# Designing a nanobody against a site-specific integrase

How does a binder grip a surface that is partly oily and partly polar? This site, on a site-specific integrase from Anaerotignum sp., mixes aromatic and aliphatic side chains with charges and loop backbone. Covering nonpolar surface takes a matching shape, while burying a polar group usually calls for a partner to replace water.

Target sequence (possibly a single domain): MKEIRLTAESINTFLQKKTEDGNKPETITEYRRILLALRKWMLPDTALQKETLQQWKIYMQSEGILAVRTINRRLTAVNQFLDFAGERNWQVSCIRLEEKQF

Starting nanobody: QVQLQESGGGLVQAGGSLRLSCAASGRTSSIYIIGWFRKAPGKEREFVAAIQLYLGREYYADSVKGRFAFSRDNAKNTVYLQMNSLKPEDTAVYYCVAVKEPPDDIYDPNEYAYWGQGTQVTVSS

In silico complex, binder last:
């Protein structure tokens, strides 16, 4: 079984890669906050499972505090971590935003 | 807003088994952890076990590992604690607990917002 963990080391390695790719410091800070929020939600076990991000998506929606745009920003950041970690099959689609007329 | 109802306590001889149930009602859709604490006379409330409902991760106190196990029905609003190989030191009032947000310390009773009324478990020698 492939094991991917959200440790200080794995997060820092990912963020270093994103820095080298040219991301702005505020983007790196936001990625770190998001990954630490997911880690706290998973603790005490830091191992990701194939269901982890889908379950976090469900939880964030059921909590009812976060705007959809904020949830999608979090999902996008973790999807990028999962791509970096080599596990694209664990990625989760963002919440669909329907076009609205005003 | 969440009510927790325990059942399944009782008197049992050492080496015996009991199954506790905890049924949640009210606004249950965002419950993050359901767990159990116990309190014996003269002792502080002690963590027994918890299940994180989204990932299905189970946590047990060292004193109960291998003897106690969670199960749940498909509704996920009721959890069960199977308690096997019971010992006199397991005698306590068992409280079902719940929280809607990840606690900083799952072992700390003050992190849990919702508590049941308690069910007595008595294990005789």
């Amino acid at each position: 079984m492939k094991e991917i963990r959200l440790t200080a080391e794995s997060i820092n390695t990912f963020l270093q890669k994103k820095t080298e790719d040219g991301n702005k410091p505020e983007t790196i800070t936001e990625y770190r906050r998001i990954l630490l929020a997911l880690r706290k939600w998973m603790l005490p076990d830091t191992a990701l499972q194939k269901e982890t991000l889908q379950q976090w998506k469900i939880y964030m929606q059921s909590e009812g505090i976060l705007a959809v745009r904020t949830i999608n920003r979090r999902l996008t950041a973790v999807n990028q971590f999962l791509d970096f970690a080599g596990e694209r099959n664990w990625q989760v689609s963002c919440i669909r935003l329907e076009e609205k007329q005003f | 807003q969440v009510q927790l109802q325990e059942s399944g306590g009782g008197l049992v001889q050492a080496g015996g088994s009991l199954r506790l149930s905890c049924a949640a009602s009210g606004r249950t859709s965002s419950i993050y952890i359901i767990g159990w604490f116990r309190k014996a006379p003269g002792k502080e409330r002690e963590f027994v076990a918890a299940i994180q409902l989204y990932l299905g991760r189970e946590y047990y106190a060292d004193s109960v590992k291998g003897r106690f196990a969670f199960s749940r029905d498909n509704a996920k609003n009721t959890v069960y604690l199977q308690m096997n190989s019971l010992k006199p030191e397991d005698t306590a009032v068992y409280y079902c607990v719940a929280v809607k947000e990840p606690p900083d310390d799952i072992y700390d009773p003050n992190e849990y917002a919702y508590w049941g009324q308690g069910t007595q478990v008595t294990v005789s020698s």

Numbering runs sequentially along each chain, without an antibody scheme; CDR1, CDR2 and CDR3 are the nanobody's binding loops. All structures and outcomes here are computed, so experiments could tell a different story. Each design makes one substitution in the best design so far and is compared with it.

## 1. L55V

What happens when L55V shortens a nonpolar side chain in CDR2?

Prediction: The design is predicted to bind far worse. Leucine rests against the target's W41, T52 and Q55. With valine, no reliable binding arrangement emerges, suggesting that leucine's reach matters. L55 stays.

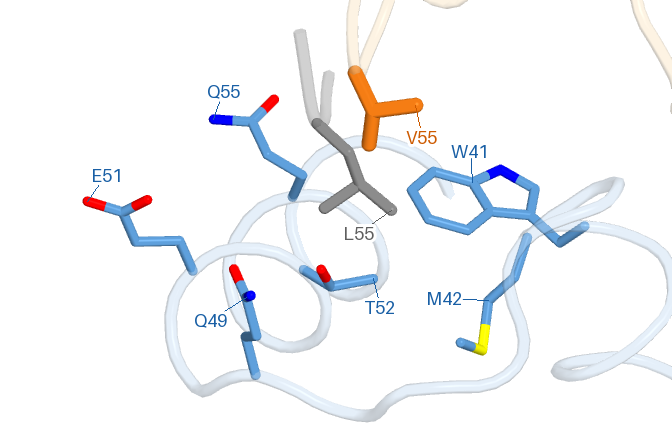
L55V near target W41, T52 and Q55, with the old side chain gray, the new one orange and target residues blue. Here and below, any dashes link polar atoms that lie close in one sampled model; the text counts only contacts that most of the models share.

## 2. R57Y

How does R57Y, trading a positive charge in CDR2 for an aromatic ring, fare?

Prediction: It ranks about the same. Arginine forms a salt bridge with target D45 and hydrogen-bonds to Q49 and the backbone of M42, D45 and A47. Tyrosine keeps the Q49 bond and lies along target M42 through D45, perhaps replacing polar contacts with packing. R57 stays.

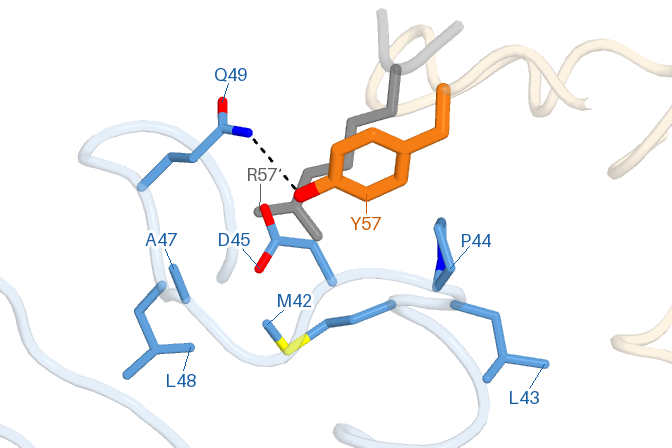
R57Y beside target M42, L43, P44, D45 and Q49.

## 3. Q52L

What follows when Q52L makes a polar CDR2 residue nonpolar?

Prediction: Predicted affinity decreases. Glutamine only grazes target W41, and leucine merely brushes M42 and L43. Binder L55 gains target M42 but loses Q55, and binder R57 loses its salt bridge. Leucine may unsettle its neighbours while offering little itself. Q52 stays.

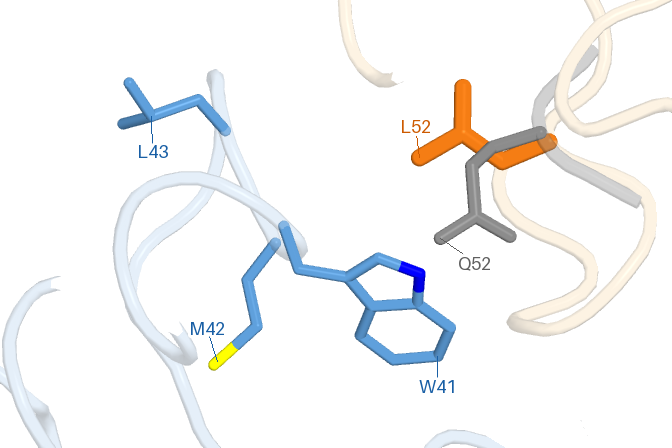
Q52L near target W41, M42 and L43.

## 4. S30T

Does the methyl group that S30T adds in CDR1 matter?

Prediction: The ranking is essentially unchanged. Serine sits against target S62, while threonine hardly reaches it, so that contact seems dispensable. S30 stays.

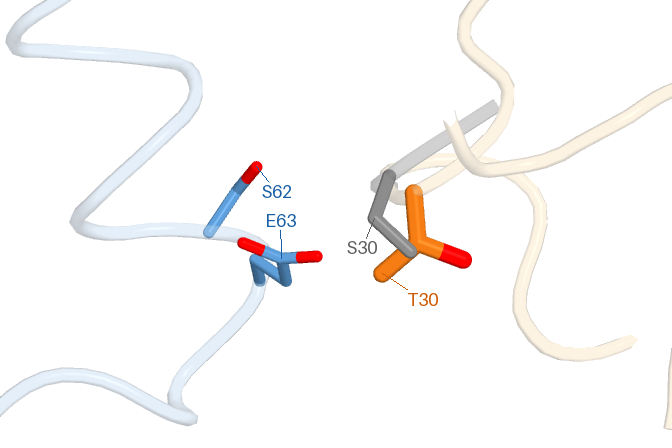
S30T near target S62 and E63.

## 5. S29R

What does S29R do by placing a long, charged side chain in CDR1?

Prediction: There is no clear predicted gain or loss. Both residues only skim target S62, and arginine finds no charged partner. S29 stays.

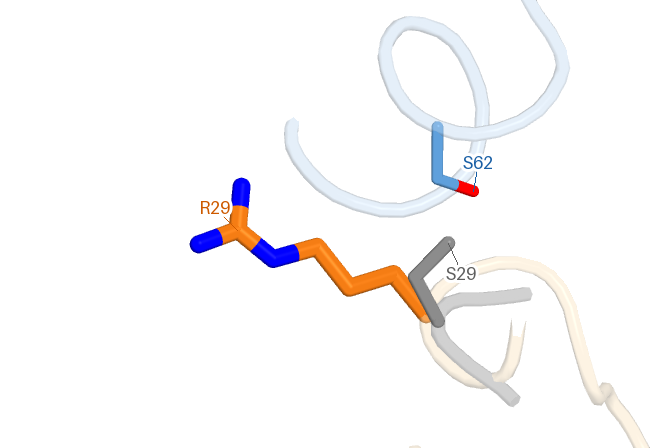
S29R beside target S62.

## 6. Y32L

How does Y32L, replacing a CDR1 ring with a branched aliphatic side chain, compare?

Prediction: It brings a large predicted gain. Tyrosine contacts target W41 and Y59 and hydrogen-bonds to the W41 backbone. Leucine keeps both nonpolar contacts, while binder Q52 takes up bonding to that backbone. Binder L55 also gains target M42, though binder R57 loses its salt bridge. The smaller residue may let CDR2 settle more snugly. Y32L is carried forward.

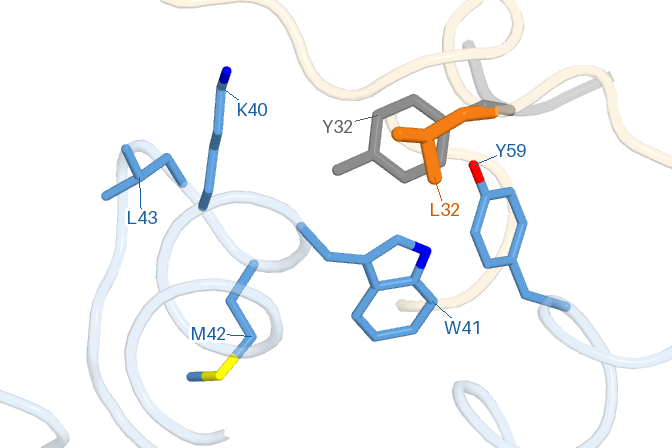
Y32L near target W41, M42 and Y59.

## 7. R57G

What if R57G removes this CDR2 side chain altogether?

Prediction: Predicted affinity holds roughly level. Arginine's bonds to target M42, D45, A47 and Q49 disappear, and glycine makes no lasting contact, although binder Y59 gains a hydrogen bond to the target's L43 backbone. Arginine's bonds may do little more than repay the cost of displacing water. R57 stays.

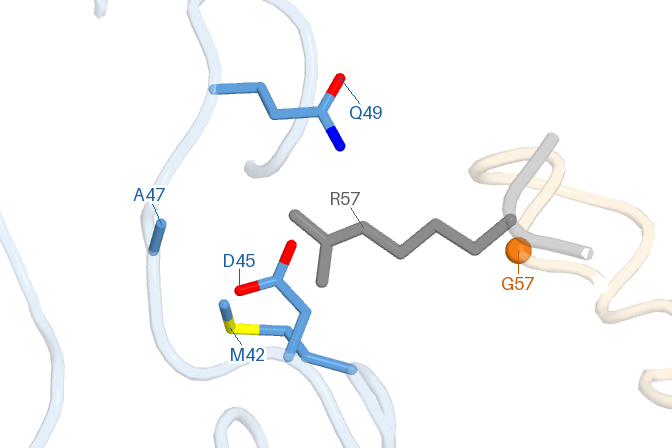
R57G near target M42, D45, A47 and Q49.

## 8. P102E

What comes of P102E, which exchanges a rigid CDR3 residue for a flexible acid?

Prediction: The design ranks far lower. Proline nestles against target K40 and W41, whereas the glutamate design cannot be placed with confidence. Lost packing, a looser loop or a charge beside tryptophan could each contribute. P102 stays.

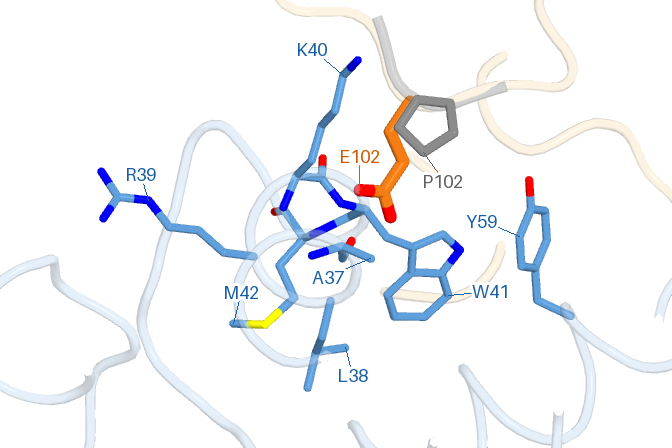
P102E laid onto the earlier design's pose, near target K40 and W41.

## 9. L55P

How does the nanobody respond to L55P, a proline in CDR2?

Prediction: The result is a large predicted loss. Leucine now touches target W41, M42, T52 and Q55; with proline, the binding arrangement becomes uncertain. Like valine, proline is nonpolar but short, and it also constrains the backbone. L55 stays.

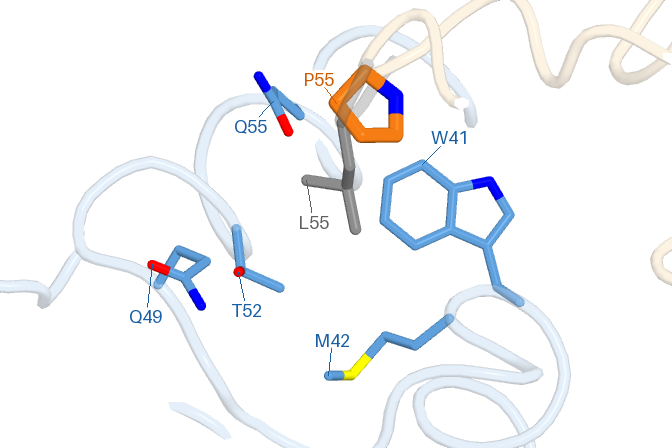
L55P near target W41, M42, T52 and Q55.

## 10. E101V

What is the effect of E101V, which removes a negative charge from CDR3?

Prediction: The design ranks about level. Glutamate and valine each make only glancing contact with target Y59, so neither appears to contribute much. E101 stays.

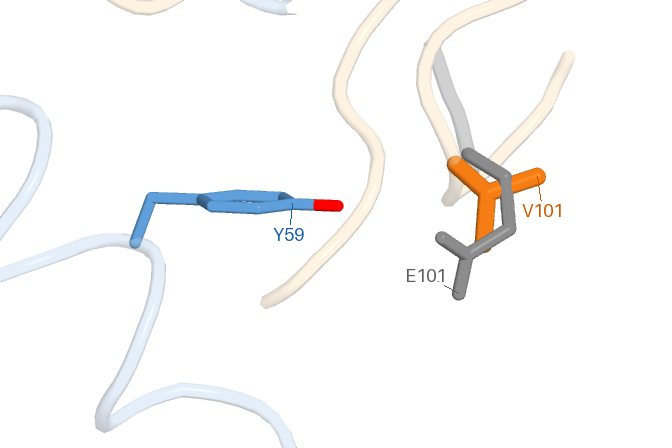
E101V beside target Y59.

## 11. S29A

Does removing a CDR1 hydroxyl through S29A change anything?

Prediction: Predicted binding is much the same. Serine brushes target S62 and E63, and alanine just S62. Together with S29R, this suggests a tolerant position at the rim. S29 stays.

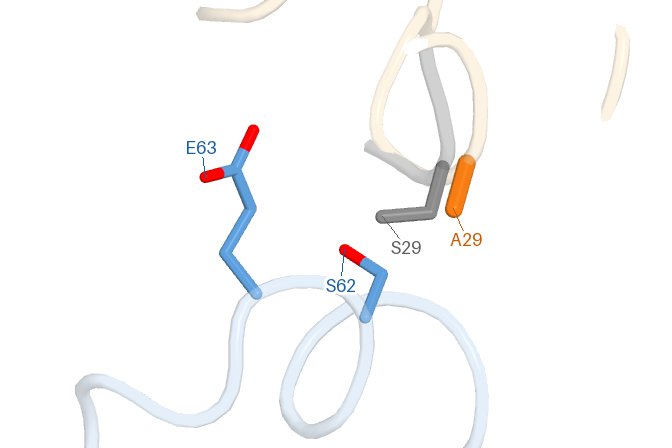
S29A near target S62 and E63.

## 12. Y54Q

Where does Y54Q, swapping a CDR2 ring for an amide, leave the design?

Prediction: Predicted affinity decreases sharply. Tyrosine spreads across target W41, Q55, I58 and Y59, and the glutamine design yields no dependable complex. A narrow, polar side chain probably cannot cover this largely nonpolar patch. Y54 stays.

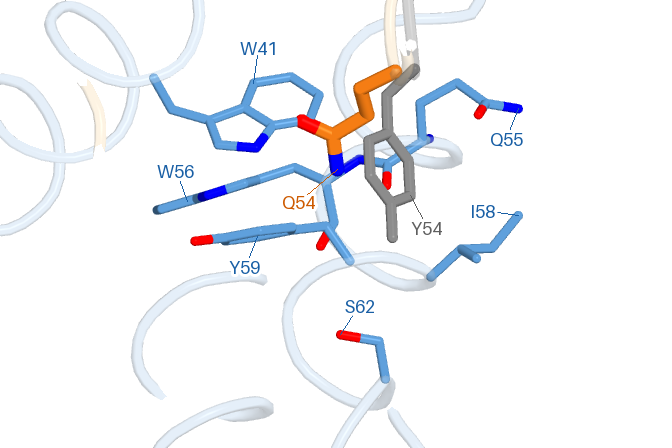
Y54Q laid onto the earlier design's pose, near target W41, Q55, I58 and Y59.

## 13. Q52H

What happens when Q52H turns an amide in CDR2 into an imidazole ring?

Prediction: The design is predicted to bind better. Histidine preserves glutamine's hydrogen bond to the target's W41 backbone and adds packing against W41. Elsewhere, binder I106 meets target P44 and binder R57 regains its salt bridge, while contacts with target Q55 and the M42 backbone are lost. Histidine may suit this spot because it can both pack and hydrogen-bond, which leucine cannot. Q52H is carried forward.

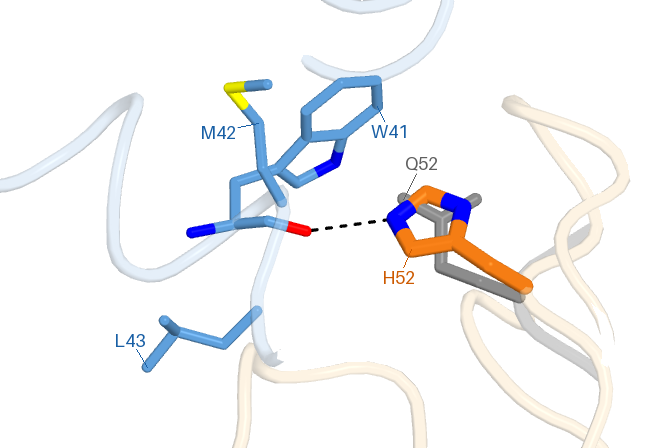
Q52H near target W41, M42 and L43.

## 14. L55F

How does L55F, enlarging a nonpolar CDR2 residue, turn out?

Prediction: It ranks far lower. Leucine touches target W41, M42 and T52, but phenylalanine meets Q49 and T52, leaving W41 and M42. Binder R57 also loses hydrogen bonds to target D45, A47 and Q49. The ring apparently does not fit leucine's space. L55 stays.

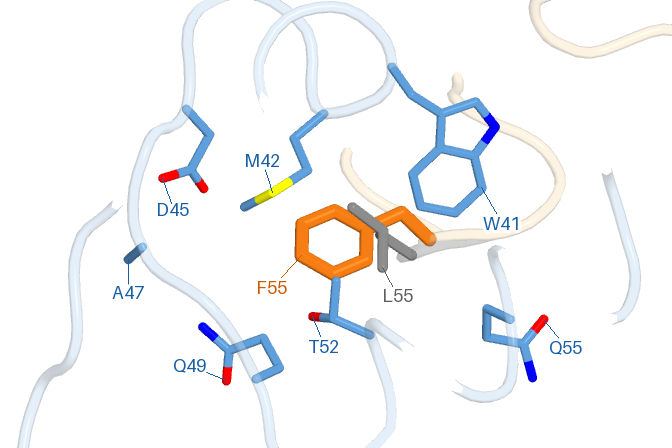
L55F near target W41, M42, Q49 and T52.

## 15. L55H

What about L55H, which puts a polar ring at the same position?

Prediction: A large predicted loss follows. Histidine bonds to the target's M42 backbone and touches M42 and T46, but gives up W41 and T52. Binder I33, H52 and Y59 gain contact with target L43, while binder R57 loses its salt bridge and some hydrogen bonds. Every replacement tried here points to a need for leucine's particular shape. L55 stays.

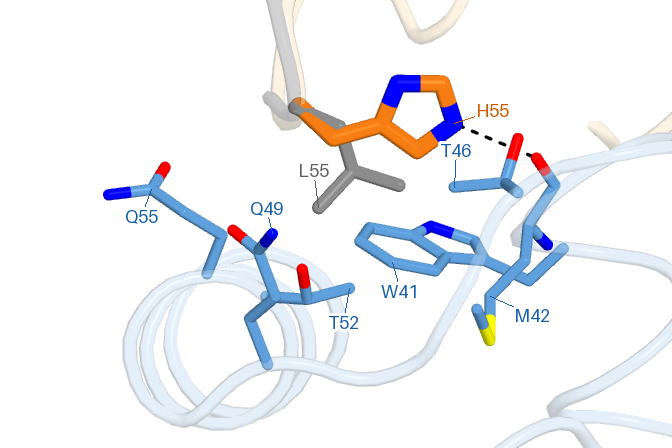
L55H near target W41, M42, T46 and T52.

## 16. S30R

What does S30R achieve with a long, positive side chain in CDR1?

Prediction: Predicted affinity hardly moves. Serine now touches and hydrogen-bonds to target E63. Arginine reaches target Y59, S62, E63 and I65 and adds hydrogen bonds. These extra contacts do not explain the flat outcome, though immobilizing a flexible side chain may offset them. S30 stays.

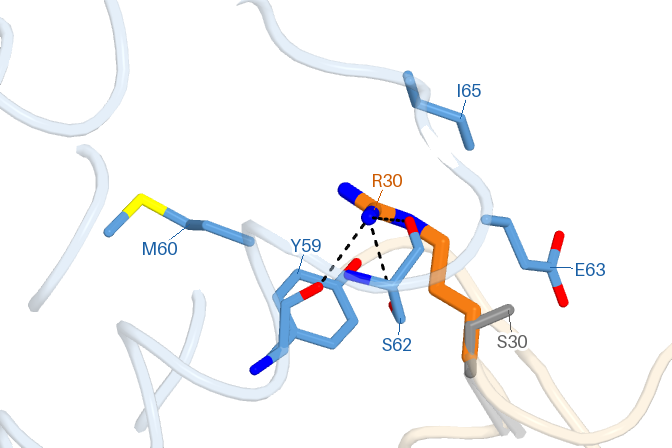
S30R near target Y59, S62, E63 and I65.

## The resulting design

The best design overall combines Y32L and Q52H. It is predicted to bind far better than the starting nanobody, and its interface is modelled with confidence.

Final sequence: QVQLQESGGGLVQAGGSLRLSCAASGRTSSILIIGWFRKAPGKEREFVAAIHLYLGREYYADSVKGRFAFSRDNAKNTVYLQMNSLKPEDTAVYYCVAVKEPPDDIYDPNEYAYWGQGTQVTVSS

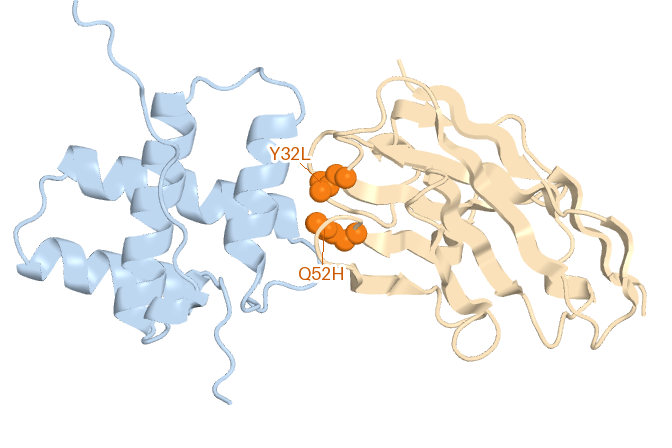
The whole final complex, with the target pale blue, the binder pale orange and side chains that differ from the start as orange spheres.

## What this target wants

The predictions favor a close fit around target W41. Binder L32 and Y54 cover W41 and target Y59, with leucine preferred to tyrosine at 32 and a broad ring preferred to an amide at 54. Binder L55 fits against target W41, M42 and T52, and binder P102 against K40 and W41. At binder position 52, they favor histidine, which both touches W41 and bonds to its backbone.

The rim appears more forgiving: the substitutions tried at binder positions 29, 30, 57 and 101 change little, even when hydrogen bonds come or go. The final model also has salt bridges from binder D104 to target K40 and from binder R27 and K100 to target E63, but no design tests their value directly.

The predictions argue against shorter side chains or rings at binder position 55, glutamine at 54, glutamate at 102 and leucine at 52. They reward shape around the target's tryptophan more than extra polar contacts at the edge.